# Substitutions in a minibinder against a Bradyrhizobium serine protease

Target, a Bradyrhizobium serine protease (possibly one domain of it): MTEVDAFSLTTVPVEQLANGTPMNNATAFVWKHGAQHYLITNWHVVTGKNAYTNKQETPAAPDSLRCLFNVRVGDFGKQQWDIRIRDDNHNPLWLIRPSMARSVDVVAIPIPMTGNEPVMNMYPINALLSKPLKTKIGMDVFILGYPFGSAPPAFPVWKRGSIASEPDLVRMTTGHYLVDTASRPGMSGAPVILRDWTNNYVEGSMRAFNDQPATNFLGVYSGRMRAASDEAQIGLVWHASFIEEIIVGNKRDE

Starting 64-residue minibinder: GISYRELFRRLRRRARRLARRNGRRISDLKIYSAFIVFLFFVGGDDDNVDDEIDLFLKNKFGLK

Folding the sequences together gives this model.
């Protein structure tokens, strides 16, 4: 029996499109709130812009994301679906943080449910059981994304990193963790998880009886915008709580 | 070029000034955290670094 980790299924490789022309590759993942599914990714992925300098970094503003969604896990089936992110008047369709929106490089894109879409298996990351792990400096994290784009079989690469800043201070700062990891361009927007296998050993039996690791969702990876920061090998992870703040706030970008 | 120490010192001073003009308080921890984001997204070009800092701070903290 072939098994794929449930967290791998939460991710979606995306490609920025402008009038049908591909630009950069990135990563998104699925979140569910009520009956609505959302793609979560970076603000700089949907805009092609640097949030702090206002510079356009891509040749044109993206108007769609080319996404590769799951249709059947057992057959490893994937379905391309181009999701519009701007309407006919070029207005953004993505949601932003309701206050200080440029502070956080995270957006939520409502996945349209028109009834004409192929039957897809949506795997929201927030529907997966997470065991309560206390987040501590130096813990291993995994960034699940597509550094080589959506080439078959279109499953994410699990890039290892470690928590490199004091996690208890996130609320007192600007809402991000630092992680020690090698930067890769296609990883922008990837989910970051903690995974701990230390509870798989059973004392007295001398054999593992539990192959279910403890897994928590940490937040949204933000790729760097400058080449010079590559040399530091540090990434930013926006706290998971921004996702529900954005969705509940229900504010479209302008 | 300008050192990271001097760049941080300028960013902190300008953050305090902008916060006062906006009737806001921004803690030193938030300023330190914002400096890291500045390095990742902006970087600080020597020619017009003070203008880059001001634009960054306005976007990061929603200031005018």
């Amino acid at each position: 029996m072939t098994e794929v980790d449930a967290f791998s299924l939460t991710t979606v490789p995306v490609e920025q499109l402008a009038n049908g022309t591909p630009m950069n590759n990135a990563t998104a993942f699925v979140w569910k709130h009520g009956a609505q599914h959302y793609l979560i990714t970076n603000w700089h992925v949907v805009t092609g812009k640097n949030a702090y300098t206002n510079k356009q970094e891509t040749p044109a503003a993206p108007d769609s994301l080319r996404c590769l969604f799951n249709v059947r896990v057992g057959d490893f089936g994937k379905q391309q679906w181009d999701i519009r992110i701007r309407d006919d008047n070029h207005n953004p369709l993505w949601l932003i943080r309701p206050s200080m929106a440029r502070s956080v490089d995270v957006v939520a894109i409502p996945i349209p449910m028109t009834g004409n879409e192929p039957v897809m298996n949506m795997y929201p990351i927030n529907a997966l059981l997470s065991k309560p792990l206390k987040t501590k400096i130096g813990m291993d994290v995994f960034i699940l994304g597509y550094p080589f784009g959506s080439a078959p079989p279109a499953f994410p690469v699990w890039k290892r990193g470690s928590i490199a800043s004091e996690p208890d201070l996130v609320r007192m700062t600007t809402g991000h963790y630092l992680v020690d990891t090698a930067s890769r361009p296609g990883m922008s927007g990837a989910p970051v998880i903690l995974r701990d296998w230390t509870n798989n050993y059973v004392e007295g039996s001398m054999r593992a009886f539990n192959d279910q690791p403890a897994t928590n969702f940490l937040g949204v990876y933000s790729g760097r915008m400058r080449a010079a920061s590559d040399e530091a090998q540090i990434g930013l992870v926006w706290h998971a709580s921004f996702i529900e703040e954005i969705i509940v706030g229900n504010k479209r970008d302008e | 070029g300008i050192s990271y120490r001097e760049l941080f010192r300028r960013l902190r001073r300008r953050a305090r000034r902008l916060a006062r003009r906006n009737g806001r308080r921004i803690s030193d921890l938030k300023i330190y955290s914002a400096f890291i984001v500045f390095l990742f997204f902006v970087g600080g070009d020597d020619d017009n670094v003070d203008d880059e800092i001001d634009l960054f701070l306005k976007n990061k903290f929603g200031l005018k």

The binder's second helix lay across target Met172, Thr173, Thr174 and Leu178, reaching Asp105, Met225 and Leu236. Its third helix met target Tyr52, Thr53 and Ser103. All structures and outcomes came from prediction, and binding was never measured. Each variant was built on and compared with the reference, the best design up to that point.

## The second and third helices

The first variant combined L29H, F41I and L55V. Leu29 had touched target Met172, Leu55 had touched target Thr53, and Phe41 had rested against target Tyr52, Asp105, Met225 and Leu236. Binding was predicted to weaken greatly. No reliable complex emerged; isoleucine may have filled the aromatic ring's space poorly, although any of the substitutions could have been responsible.

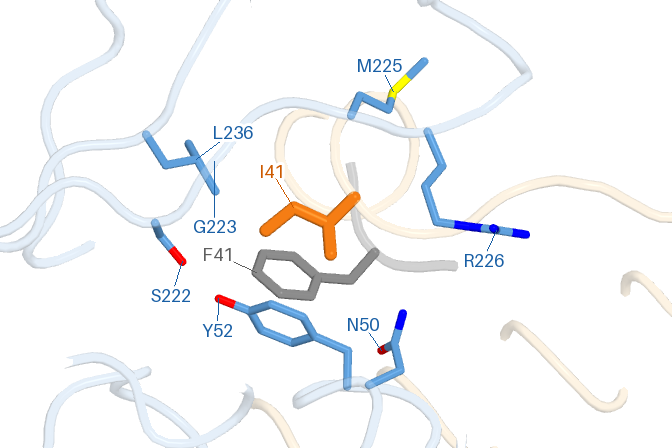
F41I near target Tyr52, Met225 and Leu236, with the old side chain gray, the new one orange and target residues blue. Here and below, any dashes link polar atoms that lie close in one sampled model; the text goes by what most predictions agree on, which may be fewer bonds.

L29A and F61Y altered residues contacting target Met172 and Thr174, respectively. This variant was predicted to bind more weakly. Ala29 met target Thr173, Tyr61 only grazed target Met100, and binder Ser33 lost its side-chain hydrogen bond to target Thr174. Shortening the leucine may have let the helix shift.

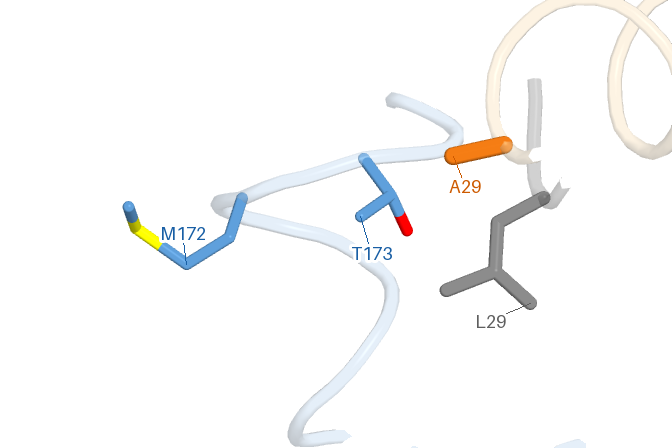
L29A beside target Met172 and Thr173.

I36Q, F41Y and K60F came next. Ile36 had contacted target Leu178, Phe41 lay beside target Asp105, and Lys60 had lain along target Tyr52, Ser103 and Thr174, hydrogen-bonding to the Ser103 backbone. Together they were predicted to strengthen binding, and the variant became the reference. Gln36 kept the Leu178 contact and hydrogen-bonded to target His176, while Tyr41 hydrogen-bonded to target Asp105 and Ser222. Phe60 preserved the lysine's packing without its hydrogen bond. Pairing polar groups within an already packed surface plausibly explained the gain.

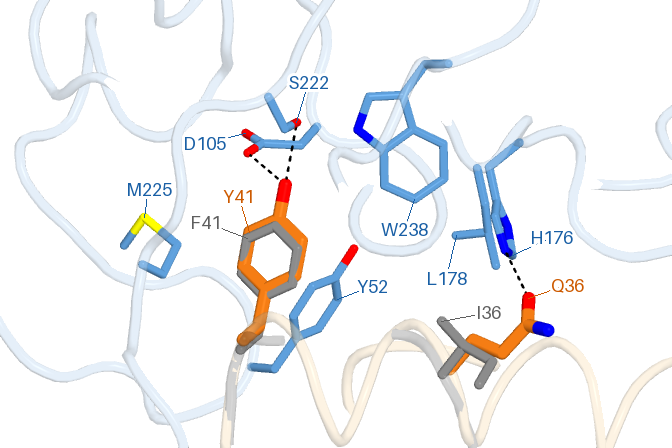
F41Y and I36Q with target Asp105, Ser222, His176 and Leu178.

S33A and V37I changed the serine hydrogen-bonded to target Thr174 and the valine touching target Tyr52 and Trp238. The pair was predicted to weaken binding sharply. The binder could not be placed with confidence, perhaps because alanine lacked the hydroxyl or isoleucine crowded the aromatic residues.

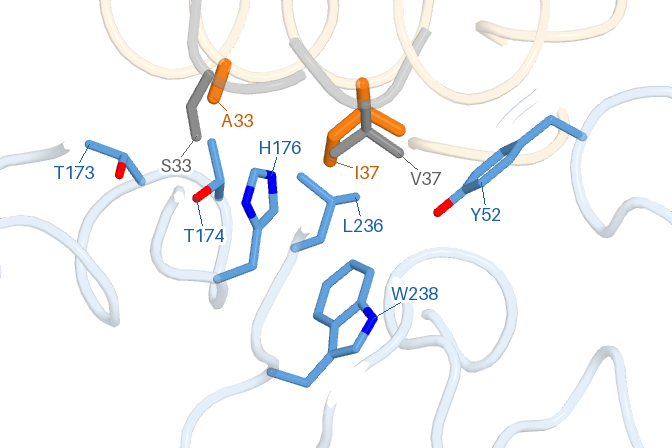
V37I and S33A near target Tyr52, Thr174 and Trp238.

## The surface around target His176 and Leu236

F40V replaced a ring lying against target Gly223, Arg224, Gly235 and Leu236. It was accompanied by Y41F, at the tyrosine bonded to target Asp105 and Ser222, and F60K, beside target Ser103. Predicted binding was essentially unchanged, and the reference was retained. Val40 touched only Leu236 and Phe41 lacked the hydroxyl's bonds, but Lys60 regained its bond to the Ser103 backbone, and binder Ser33 bonded to the target Thr174 backbone. These changes may have offset one another.

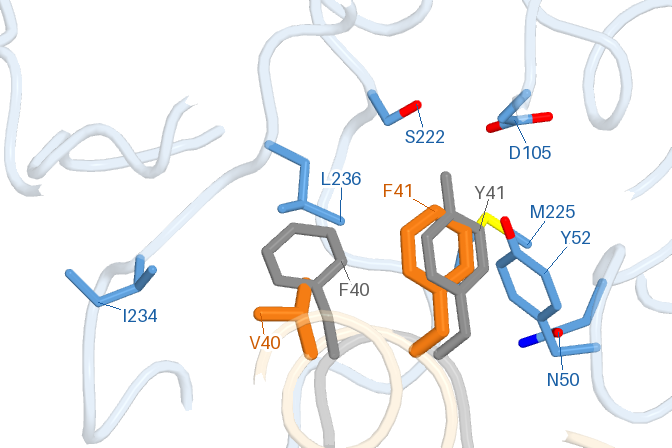
Y41F and F40V near target Tyr52, Asp105 and Leu236.

Q36L, F40N and F60Y replaced the glutamine bonded to target His176 and the rings against target Leu236 and Tyr52, respectively. The variant was predicted to bind far more weakly. Leu36 and Asn40 scarcely reached the target, and although Tyr60 bonded to His176, binder Ser33 lost its bond to target Thr174. The second helix appeared to have lost support along its length.

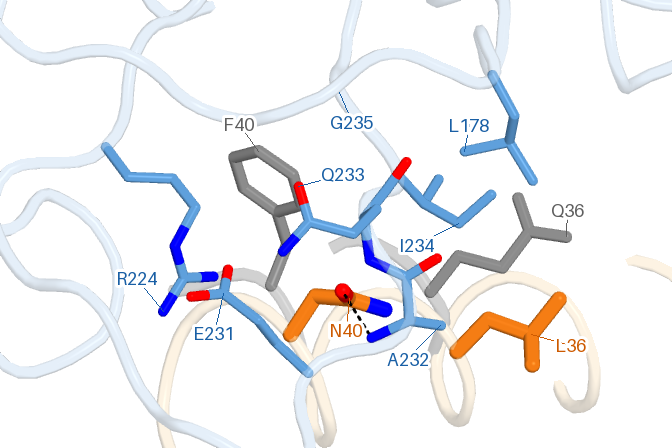
F40N and Q36L with target Leu178, Arg224 and Ile234.

Q36I and Y41F, at the residues bonded to target His176 and to target Asp105 and Ser222, were combined with F60Y beside target Tyr52. Weaker binding was predicted. Those side-chain hydrogen bonds disappeared, Ile36 made only marginal contact, and Tyr60 no longer touched target Thr174. Because Phe41 had been tolerated alongside Gln36, losing the glutamine may have mattered, though Tyr60 could also have contributed.

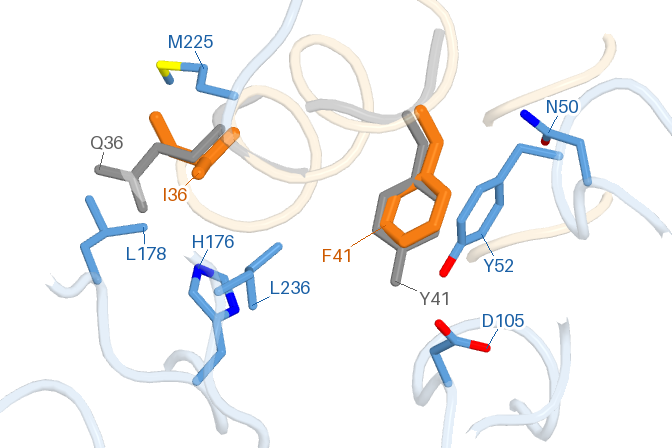
Y41F and Q36I near target Asp105, His176 and Leu178.

## The interface rim and its neighbours

K30V changed a lysine touching target Thr173, and V49I a third-helix residue with no persistent target contact. The variant was predicted to bind more tightly, and both substitutions were carried forward. Val30 still touched Thr173 and Ile49 stayed clear of the target, so the contacts did not explain the gain.

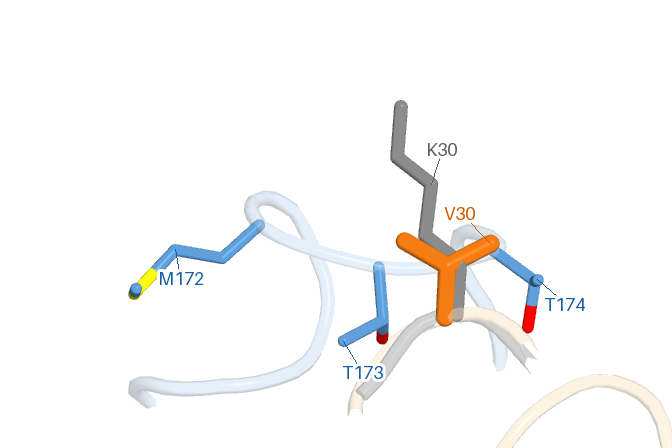
K30V beside target Met172, Thr173 and Thr174.

Q36I and Y41F, at the residues bonded to target His176, Asp105 and Ser222, were then joined by L55I, which had leucine's contact with target Thr53 at stake. These substitutions were predicted to weaken binding markedly. Ile36 packed on target Leu178, Phe41 on target Tyr52 and Ile55 on Thr53, but the side-chain hydrogen bonds were gone. Packing alone seemed a poor replacement, and β-branched isoleucine may also have suited the third helix less well.

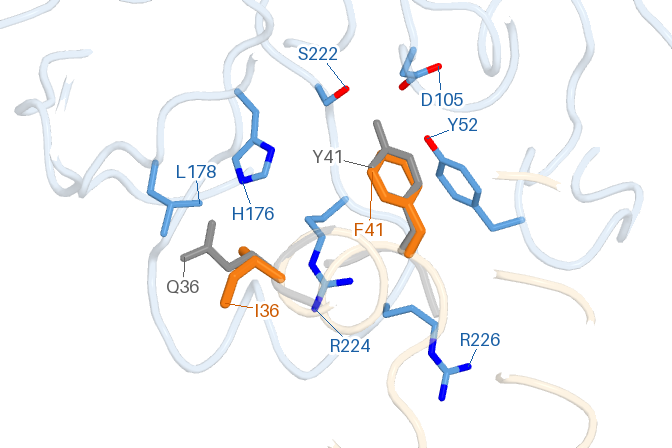
Y41F and Q36I with target Asp105, His176 and Ser222.

S33Q, V37Q and F40T ran along one face of the second helix. Ser33 had bonded to target Thr173 and Thr174, Val37 had touched target Tyr52, His176 and Trp238, and Phe40 had covered target Ile234, Gly235 and Leu236. The result was predicted to bind much more weakly. No dependable binding mode was found, possibly because the longer, polar glutamines did not fit where small residues had sat.

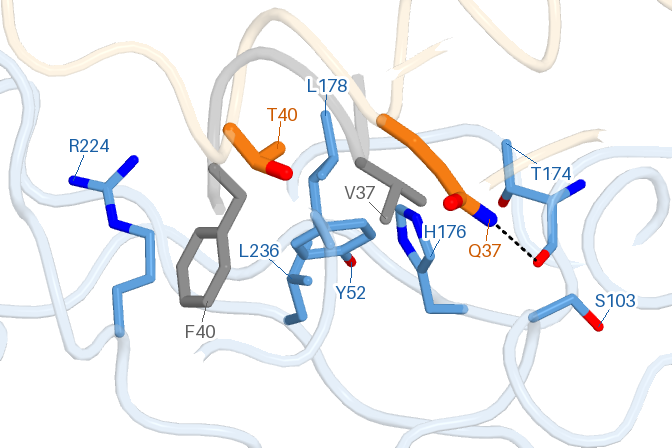
F40T and V37Q near target Tyr52, His176 and Leu236.

R24S altered a loop residue that brushed target Met100, L29F a leucine on target Thr173, and F60L the ring against target Tyr52, Ser103 and Thr174. A large weakening of binding was predicted. The complex was too uncertain to assign contacts; extra bulk at position 29 and shorter reach at position 60 were both possible causes.

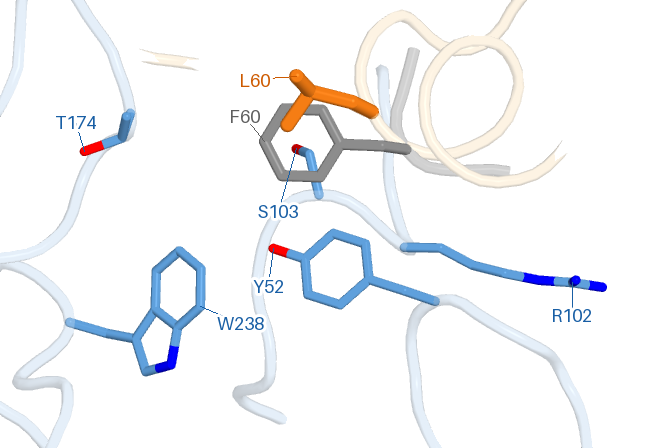
F60L beside target Tyr52, Ser103 and Thr174.

## The region around target Tyr52 and Ser222

V37L, Y41Q and L55Q changed residues around the target's Tyr52 loop. Val37 and Tyr41 had both touched Tyr52 and Trp238, and Leu55 had touched Thr53. This variant was predicted to bind far more weakly. Leu37 left Tyr52, Gln55 barely met the loop, and Gln41 made neither of the tyrosine's bonds to target Asp105 and Ser222. Polarity without the ring's shape and reach was apparently insufficient at position 41.

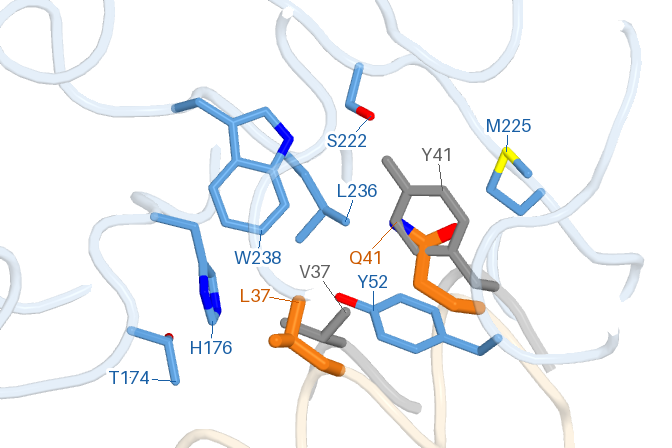
Y41Q and V37L with target Tyr52, Ser222 and Trp238.

A34E replaced an alanine that skimmed target Thr174, and V42W a valine on target Thr53. The substitutions were predicted to weaken binding severely. No credible complex was obtained. Both added bulk close to the target, and the glutamate also added charge, so either could have obstructed the fit.

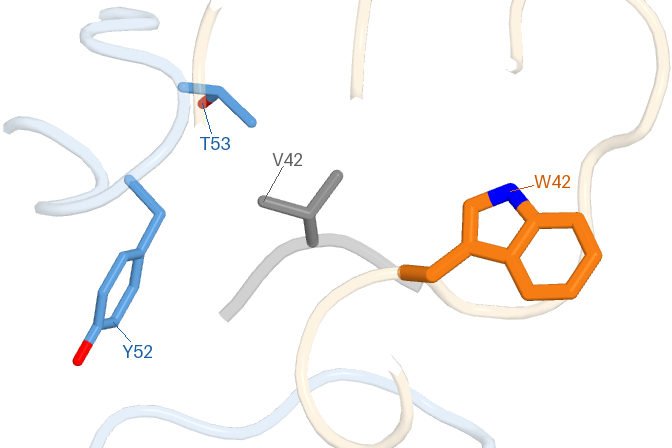
V42W beside target Tyr52 and Thr53.

F40H, at the ring covering target Ile234, Gly235 and Leu236, was combined with F8Y and G62D, at positions lacking steady target contact. The variant was predicted to bind more tightly and replaced the reference. His40 kept its packing on Gly235 and Leu236 while hydrogen-bonding to target Ser222 and the Gly223 backbone. Binder Tyr41 exchanged Ser222 for target Trp238 as a hydrogen-bond partner, Asp62 touched target Met100, and Tyr8 remained outside the interface. A ring able both to pack and to hydrogen-bond probably helped, although F40H was not tested alone.

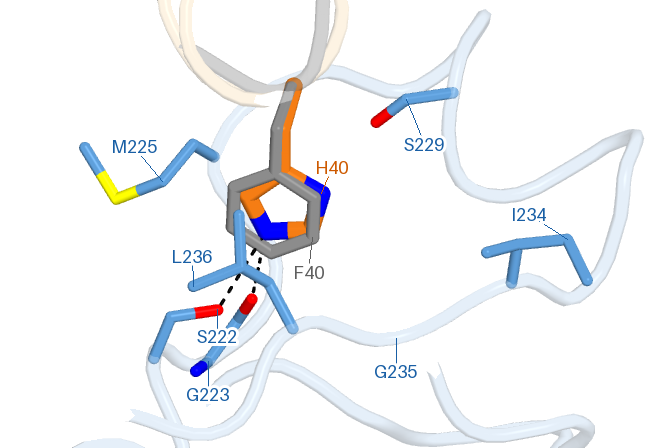
F40H with target Ser222, Gly223, Gly235 and Leu236.

L39N, Y41F and F60L were introduced together. The Leu39 backbone had bonded to target Arg226, Tyr41 to target Asp105 and Trp238, and Phe60 had touched target Tyr52, Ser103 and Thr174. Binding was predicted to be much weaker. Asn39 barely reached Arg226, Phe41 lacked the hydroxyl's bonds, and Leu60 lost Thr174. Binder His40 also shifted its bond from the target Ser222 side chain to its backbone, suggesting a disturbed polar network.

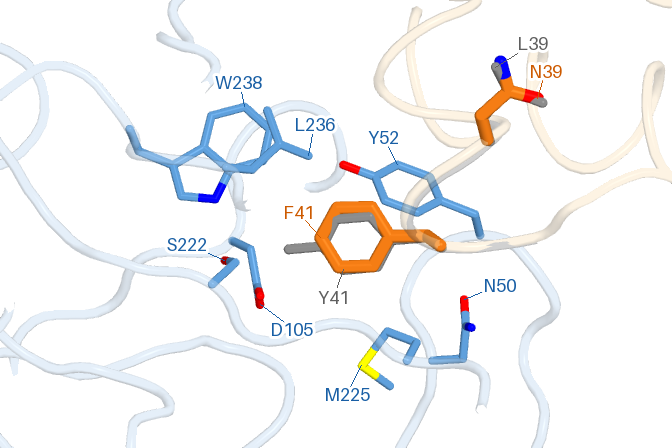
Y41F and L39N near target Asp105, Ser222 and Trp238.

## The complete interface

The best design carried F8Y, K30V, I36Q, F40H, F41Y, V49I, K60F and G62D. Its modelled interface was confident, and it was predicted to bind far more tightly than the starting design.

Final sequence: GISYRELYRRLRRRARRLARRNGRRISDLVIYSAFQVFLHYVGGDDDNIDDEIDLFLKNFFDLK

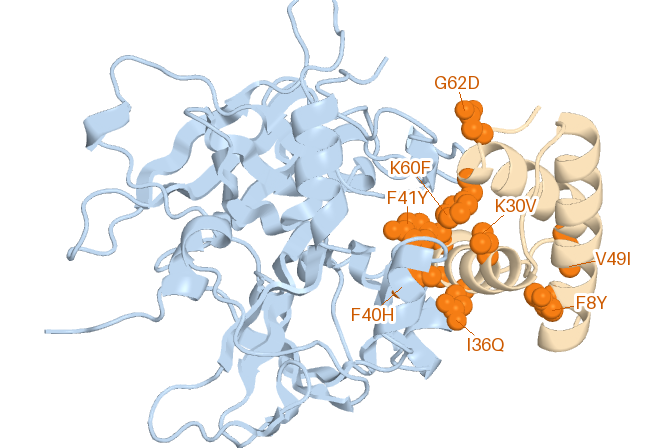
The final complex, with the target pale blue, the binder pale orange and side chains differing from the start as orange spheres.

The predictions favored side chains that combined packing with hydrogen bonding along the binder's second helix: Gln36 at target His176 and Leu178, His40 at target Ser222 and Gly223, and Tyr41 at target Asp105 and Trp238. Small Ser33 paired with target Thr173 and Thr174, and compact Val37 fitted between target Tyr52 and Trp238. On the third helix, binder Leu55, Phe56, Asn59 and Phe60 held the target's Tyr52 loop, with lysine a possible alternative at position 60. Target Arg226 engaged the backbone of binder Leu39 and Val42 and formed a salt bridge with binder Asp45.

The predictions disfavored variants with an aliphatic residue replacing Gln36, a non-aromatic residue at position 41, small polar residues at position 40, or added bulk at positions 33, 34, 37 and 42. Phenylalanine at position 41 was tolerated in only one of the variants that reintroduced it. Because substitutions always came in groups, these preferences were inferences from combinations.